# Designing a minibinder against the Aurunvirus tail assembly chaperone

Target, the Aurunvirus tail assembly chaperone (possibly a single domain of it): MATSKMTRSSVEETAAAEVNNGFDFGEPEVVPVEIATGKFLYLKEPCADDLMAIAAINDDQKLTEIEATLQTICILHSPEVGGKKLSMRDAKRLTARHLKKIGEAMSVLLGSDE

Starting binder, 70 residues: SGETARTRVILKLLRQMYEIAAEEYERVRRRAAARGGGPDAEEDEAELAELESILRDLRPLIERAERRLQ

This is the structural model for those sequences.
């Protein structure tokens, strides 16, 4: 069962405000995770800010290993337009089966070599 | 450089997911042993099989991430 990559750029674009004061680096790679039949979570390629936040989580000695893991997943979550960002309260409901599927999606973000 | 940092994040996540599943496997195994095959034996066996499959599926993902860091 293969997990495919996709971008969230179905390009509904977002003409919100054009506060374009700098660089356009394009959209992050997004990988879908079918968490239940027909229900998806989307995980994004981390940007530098995400990596910094994850490093801070891993350095936080008040967090258990599972808490750090779940917070990292929350950071990597890319909600659909108008959708809700995954919270820790929601992430704590993830089962081992869900985590395996998330791990498979993370492996896709390593790049294509299979 | 960003690719190496991303790979390290992913590897750490995969290892943590593996440890979480392994701890759950041991918890269920201990519970099943304490019950001695009572009325929940089939459920315990199914749960153990699923967790074993999860661990088995995670290992090659971890190994792939490890290779990318070498």
């Amino acid at each position: 069962m293969a997990t495919s990559k996709m971008t969230r750029s179905s390009v509904e674009e977002t003409a919100a405000a054009e506060v374009n004061n700098g660089f356009d680096f394009g959209e992050p790679e997004v990988v879908p995770v079918e968490i239940a039949t027909g229900k998806f979570l989307y995980l994004k390629e981390p940007c530098a800010d995400d990596l910094m936040a994850i490093a801070a989580i891993n350095d936080d000695q008040k967090l258990t290993e599972i808490e750090a893991t779940l917070q990292t997943i929350c950071i990597l979550h890319s909600p659909e337009v108008g959708g809700k960002k995954l919270s820790m309260r929601d992430a704590k409901r993830l089962t081992a089966r869900h985590l395996k599927k998330i791990g498979e999606a993370m492996s896709v973000l390593l790049g294509s070599d299979e | 450089s960003g690719e190496t940092a991303r790979t390290r994040v992913i590897l750490k996540l995969l290892r943590q997911m593996y440890e979480i599943a392994a701890e759950e496997y041991e918890r269920v195994r201990r519970r099943a042993a304490a019950r001695g095959g009572g009325p929940d034996a089939e459920e315990d066996e199914a749960e153990l099989a699923e967790l074993e499959s999860i661990l088995r599926d995670l290992r090659p993902l971890i190994e792939r991430a490890e290779r990318r860091l070498q």

The binder lays two helices across a mostly helical site. Helix 1 runs from target loop residues E45 and P46 over a largely nonpolar surface that includes I54, T69, I73, L99, I102 and M106. Helix 2 follows the target from A96 to G111, passing the charged R97, K100 and E104.

All structures and binding effects here are computed, and none comes from a laboratory test. Each candidate carries one binder mutation and is compared with the best design so far.

## 1. E50->K

Binder E50, on helix 2, forms a salt bridge with target R97. The E50->K change is predicted to hurt binding. The lysine finds no lasting partner, though binder V9 gains contact with target L51 and binder I20 with target T69. Replacing an attractive charge pair with two positive groups plausibly costs something in this background, and the starting design stays in place.

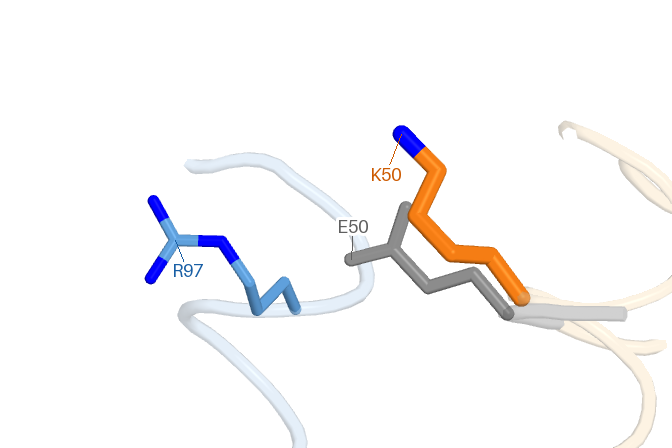
E50->K beside target R97, with the old side chain in gray, the new one in orange and target residues in blue. Dashes in these pictures mark polar contacts in a single prediction; the text counts only contacts that most of the models share.

## 2. R68->E

Near the end of helix 2, binder R68 rests against target L110 and hydrogen-bonds to its backbone. Think of R68->E as a predicted downgrade to binding. The glutamate makes no stable contact, and binder R64 loses a hydrogen bond to target S107. A carboxylate cannot donate a hydrogen bond to a backbone carbonyl, and the acidic target D113 nearby may also repel it. R68 is kept.

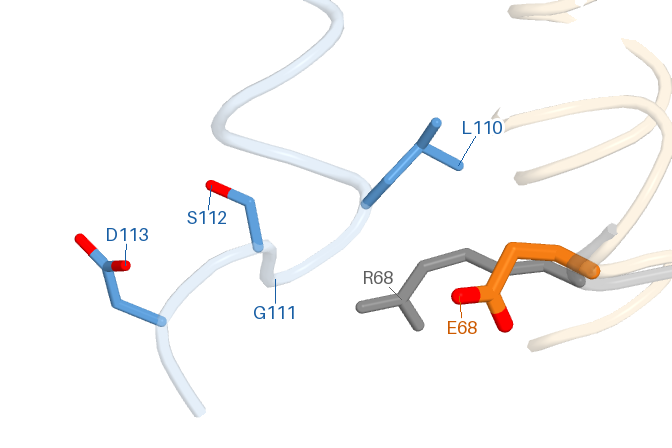
R68->E with target L110, G111, S112 and D113.

## 3. L61->V

Binder L61, on helix 2, lies against target E104 and S107. With L61->V, the modelled binder holds the target much more loosely. Valine reaches only S107, and binder I54 and L58 lose their packing against target R97 and K100, respectively. The shorter, beta-branched side chain probably fills the space poorly and unsettles this stretch of helix. The mutation is dropped.

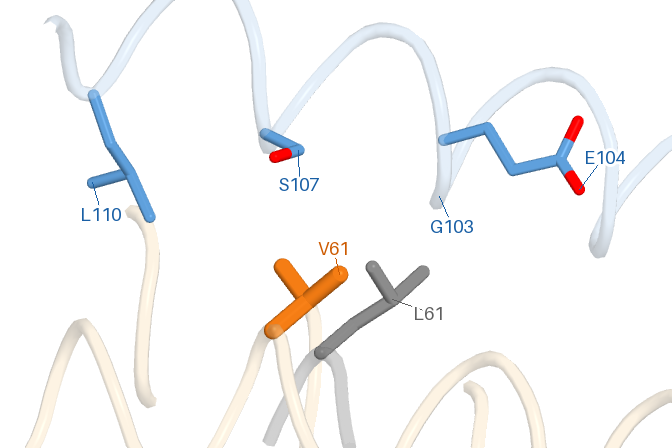
L61->V with target G103, E104, S107 and L110.

## 4. R6->I

Early in helix 1, binder R6 contacts target E45 and P46 and makes a salt bridge with E45. After R6->I, the binder is expected to bind about as before. Isoleucine gives up the salt bridge, keeps P46 and reaches target L51. Nonpolar packing seems to compensate for the lost charge pair. With no clear gain, the starting design remains the best so far.

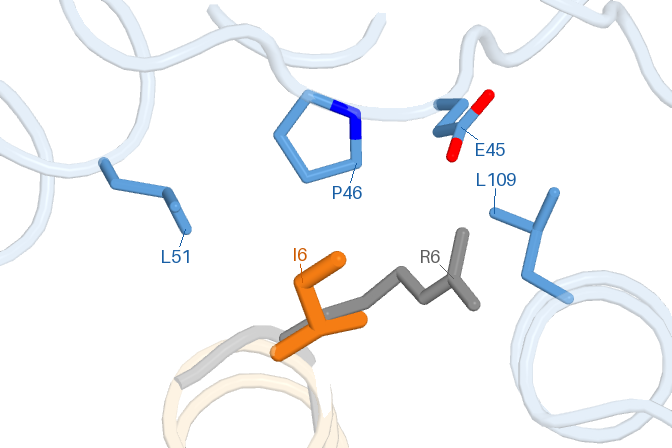
R6->I with target E45, P46, L51 and L109.

## 5. L51->W

The binder's own L51, on helix 2, only grazes target A96. When introduced into this binder, L51->W severely impairs predicted binding. Tryptophan does pack against A96, and binder Q16 gains hydrogen bonds to target N58 and T69. However, binder M17 and I20 both lose target L99, and binder I54 loses target R97. The bulky ring may shift the binder off its nonpolar contacts, so leucine stays.

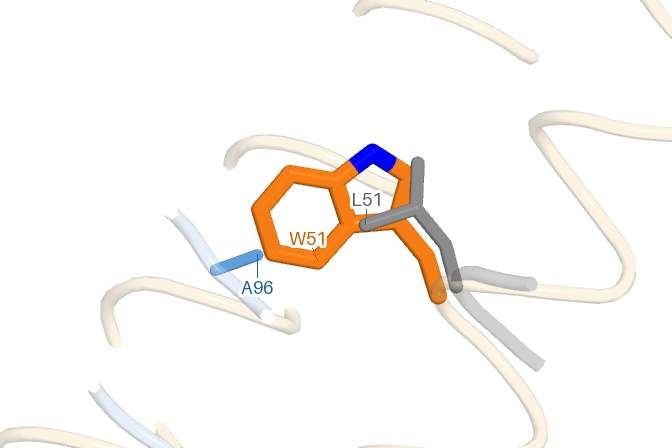
Binder L51->W beside target A96.

## 6. L61->R

This candidate puts a long, charged side chain where binder L61 meets target E104 and S107. On a quick pass, L61->R seems to hurt predicted binding badly. The model cannot place the binder with confidence, so there are no new contacts to interpret. Pairing with E104 might look attractive, but this result and the valine one together suggest that the position needs leucine's shape and nonpolar character. L61 is retained.

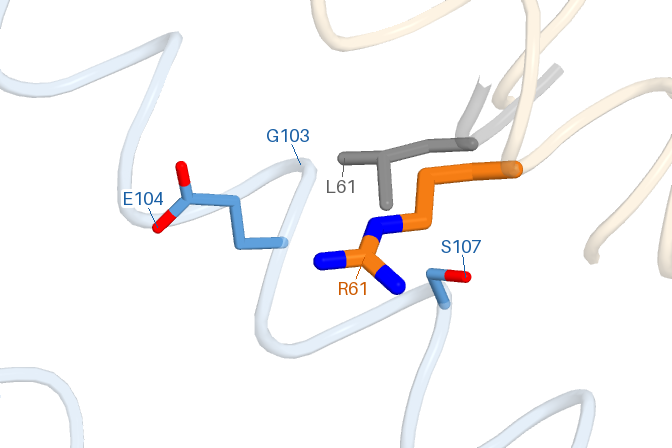
L61->R with target G103, E104 and S107.

## 7. L13->F

Binder L13, on helix 1, sits against target T69, T72 and M106. The L13->F change is computed to weaken binding sharply. The ring keeps T69 and M106, leaves T72, and spreads onto target I73, I102 and G103. Meanwhile binder M17 loses target I102 and binder I20 loses target L99. Phenylalanine apparently crowds its neighbours, so its wider reach comes at their expense. It is not carried forward.

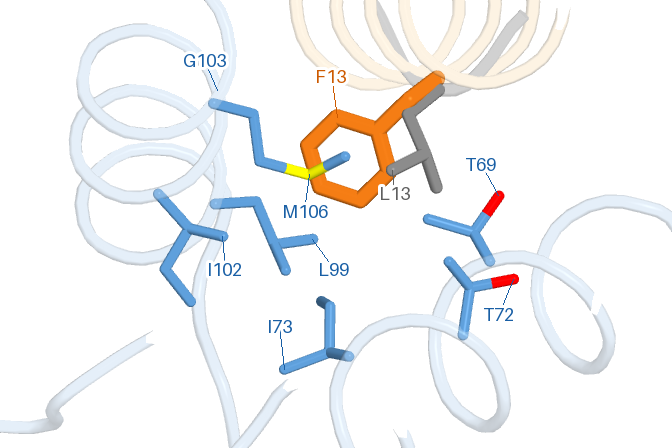
L13->F with target T69, T72, I73, L99, I102, G103 and M106.

## 8. I10->P

Binder I10, within helix 1, packs against the nonpolar target residues M106 and L110. Think of I10->P as a major downgrade to expected binding. No reliable binding arrangement emerges. Proline lacks the backbone NH that helical hydrogen bonding needs, so it probably distorts helix 1 as well as removing isoleucine's packing. The starting design stands.

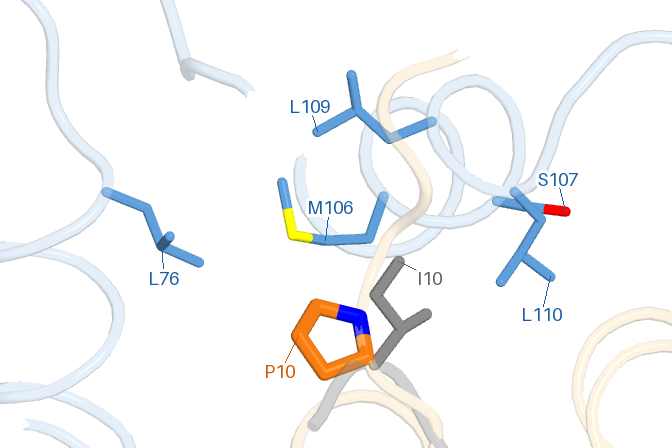
I10->P overlaid on the earlier design's pose, with target L76, M106, S107, L109 and L110.

## 9. R68->K

Here lysine replaces binder R68, which contacts both the side chain and the backbone of target L110. With R68->K, the binder is predicted to hold the target about as well as the best design so far. Lysine still lies against L110 and now hydrogen-bonds to the backbone of target S112. Set beside the glutamate result, this suggests that either long, positive hydrogen-bond donor suits the loop. R68 stays.

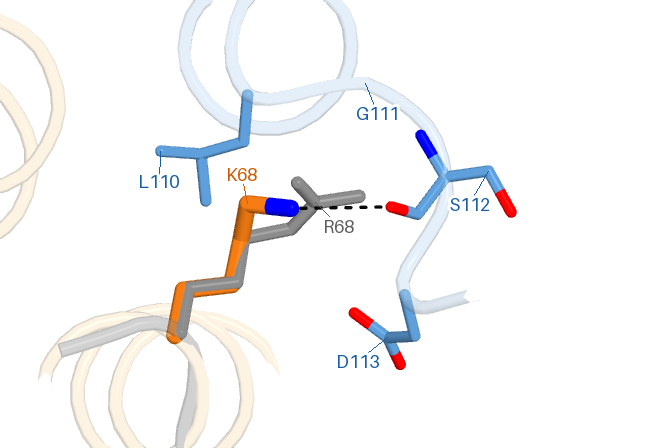
R68->K with target L110, G111, S112 and D113.

## 10. R6->K

Binder R6 pairs with target E45 and packs against both it and P46. After R6->K, the binder likely binds tighter, according to the model. Lysine preserves the salt bridge and the P46 contact and adds a hydrogen bond to the backbone of target L109. That link, which neither arginine nor isoleucine makes, may explain the gain, even though binder E3 now sits near the like-charged E45. This candidate becomes the best design so far.

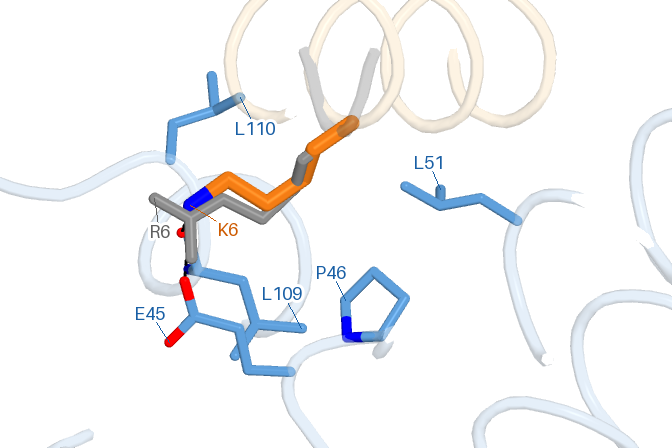
R6->K with target E45, P46, L51, L109 and L110.

## 11. I10->F

In the K6 design, binder I10 still contacts target M106 and L110. When introduced into this binder, I10->F has little effect on predicted binding. The ring keeps both partners and extends to target P46, L76 and L109, while binder M17 loses target G103 and binder L61 trades target S107 for G103. There seems to be room for a larger nonpolar residue, but the added contacts bring no net benefit. I10 is kept.

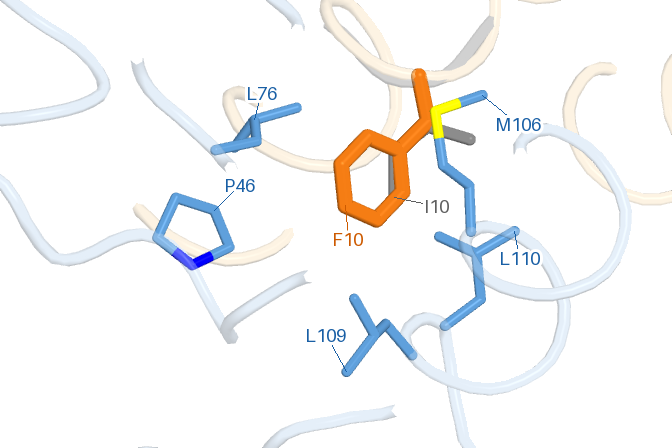
I10->F with target P46, L76, M106, L109 and L110.

## 12. A65->F

Binder A65, on helix 2, makes only glancing contact with target L110. A first look at A65->F shows a large loss of predicted binding. The ring presses on target S107 and G111, and binder K6 loses both its P46 contact and its hydrogen bond to the L109 backbone. Extra bulk here probably disturbs how the end of the target helix sits against the binder. The mutation is discarded.

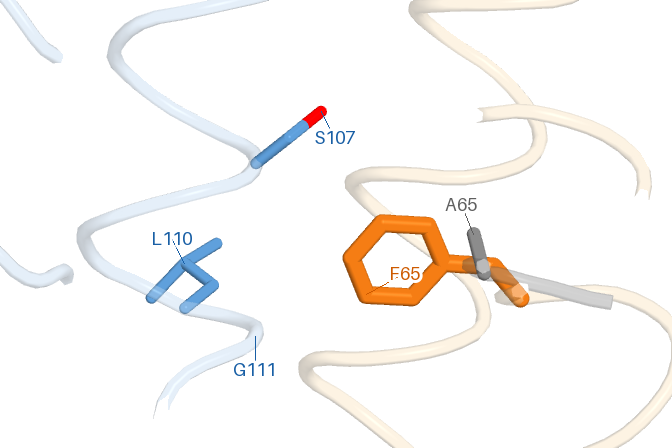
Binder A65->F with target S107, L110 and G111.

## 13. L58->F

Binder L58, on helix 2, packs against target K100. The L58->F change is predicted to help binding. Phenylalanine keeps K100 and also reaches target L99. Helix 1 adjusts too: binder V9 gains target L51, L13 moves from target T69 to I73, and I20 picks up T69, while Q16 and M17 lose target E65 and G103. The ring likely covers L99 and the nonpolar stem of K100 more fully. The design with K6 and F58 is now the best so far.

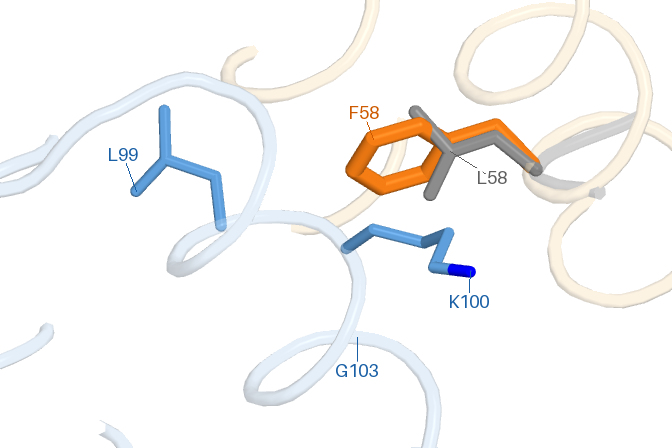
Binder L58->F with target L99, K100 and G103.

## 14. A65->R

This candidate lengthens binder A65, which just brushes target L110. Think of A65->R as a steep downgrade to modelled binding. Arginine hydrogen-bonds to target S107 and packs against L110, but binder K6 and I10 lose their links to target L109, and binder T7 loses L110. Two chemically different large residues now give the same result, which points to size as the problem. A65 stays.

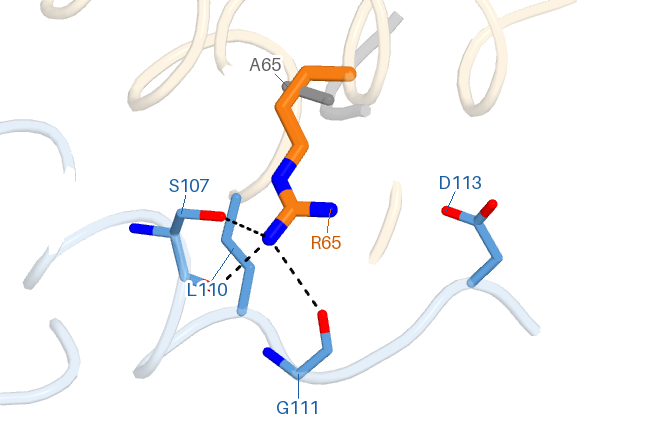
Binder A65->R with target S107, L110, G111 and D113.

## 15. F58->D

Binder F58 covers target L99 and K100. With F58->D, the binder is expected to grip the target far more loosely. Aspartate hardly reaches K100 and forms no salt bridge with it. Binder L13 slips from target I73 back to T69, and binder I54 loses target R97. The position appears to need nonpolar bulk more than an opposite charge, and F58 is retained.

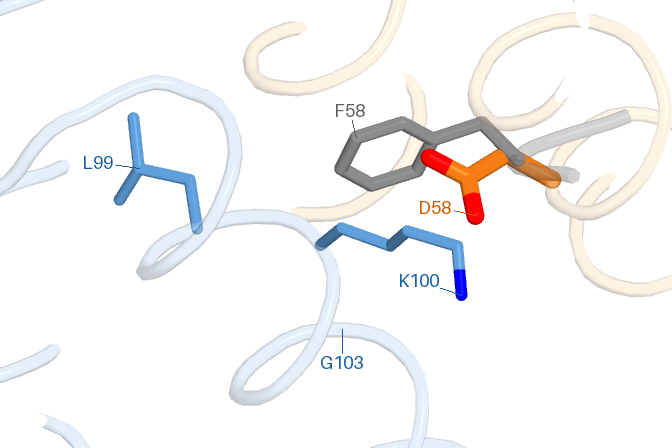
F58->D with target L99, K100 and G103.

## 16. E50->K

The charge reversal at binder E50, still paired with target R97, is now made in the design carrying K6 and F58. After E50->K, the binder likely binds as before in the model. Lysine again has no stable partner, and binder L13 loses target I73. The contacts do not explain why the outcome differs from candidate 1, though the improved interface may depend less on this salt bridge. E50 is kept.

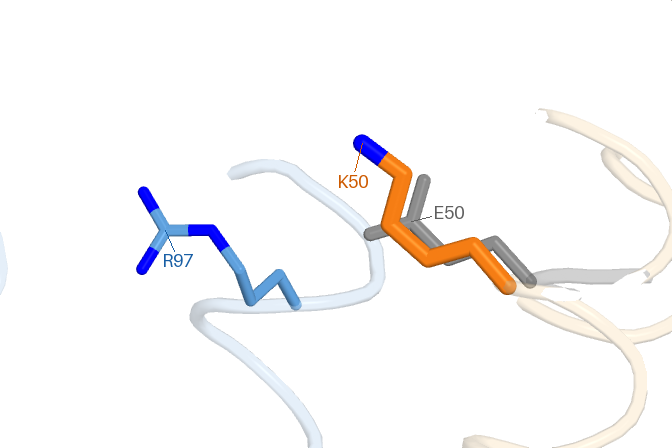
E50->K beside target R97, in the design carrying K6 and F58.

## 17. E3->D

Binder E3, at the start of helix 1, lies close to target E45, which is also negative. When introduced into this binder, E3->D leaves predicted binding essentially unchanged. The shorter aspartate has no persistent target contact, and binder R64 gains packing against target D113. Any repulsion from E45 is probably weak at this edge of the interface. The best design so far keeps E3.

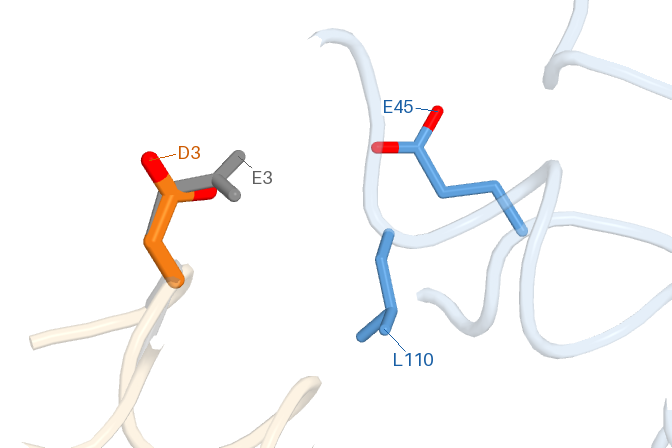
E3->D with target E45 and L110.

## 18. F58->T

Here a small polar residue replaces binder F58 against target L99 and K100. On a quick pass, F58->T seems to cost a great deal of predicted binding. Threonine only skims K100, while binder I10, L13 and I20 lose target L109, I73 and T69, respectively. Since uncharged threonine fares much like aspartate, lost nonpolar coverage is the likely common cause. F58 stays.

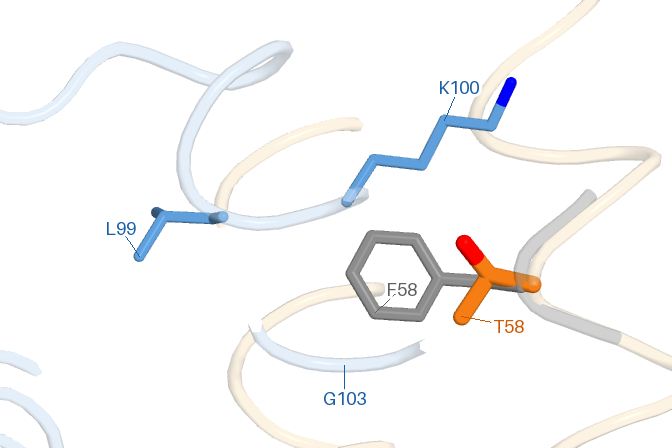
F58->T with target L99, K100 and G103.

## 19. R64->K

Binder R64, on helix 2, hydrogen-bonds to target S107 and to the backbone of S107 and G111, rests on L110, and forms a salt bridge with D113. The R64->K change is predicted to be neutral for binding. Lysine keeps the hydrogen bonds and the L110 contact, although it only packs against D113, and binder R68 also loses its D113 salt bridge. The preserved hydrogen bonds may matter more than those charge pairs. R64 is retained.

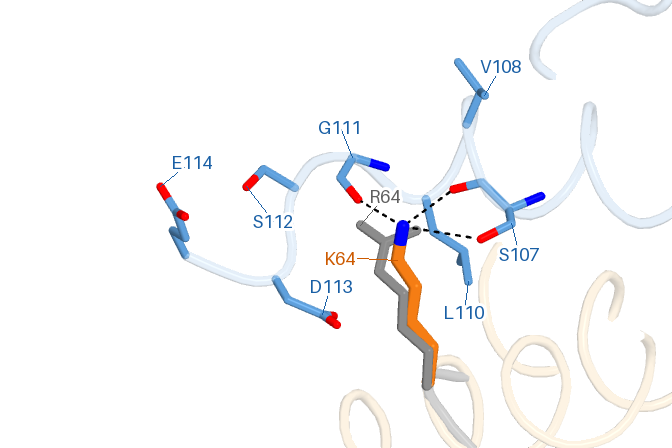
R64->K with target S107, L110, G111 and D113.

## The best design

The best design overall is candidate 13, which carries R6->K + L58->F: SGETAKTRVILKLLRQMYEIAAEEYERVRRRAAARGGGPDAEEDEAELAELESILRDFRPLIERAERRLQ

Its predicted binding is far better than that of the starting design, and its interface is modelled with confidence.

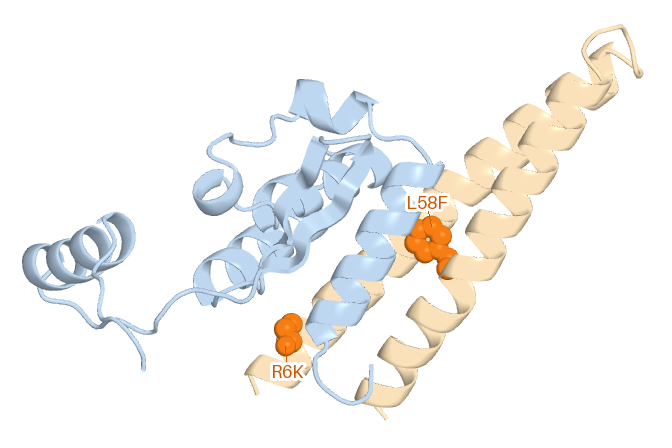
The whole final complex, with the target in pale blue, the binder in pale orange and the side chains that differ from the start as orange spheres.

## What this target wants from a binder

The predictions favor a nonpolar core with closely fitted side chains. On helix 2, binder position 58 does best with phenylalanine over target L99 and K100, and position 61 with leucine against target G103 and E104. On helix 1, position 13 prefers leucine to phenylalanine, while position 10 accepts isoleucine or phenylalanine against target M106 and L110. Binder M17, I20 and I54 complete this surface, although none is mutated here.

Around the target's L109 to D113 loop region, the predictions favor long, positive hydrogen-bond donors. Lysine is the best residue tried at binder position 6, linking target E45 with the L109 backbone, and either arginine or lysine serves at 64 and 68. Glutamate at binder position 50 is the safer choice opposite target R97, though its value depends on the background.

The predictions argue against large residues at binder position 65, tryptophan at 51, small polar residues at 58, valine or arginine at 61, proline at 10 and glutamate at 68. New contacts at a mutated position are no guarantee of better predicted binding, especially when neighbouring residues lose theirs.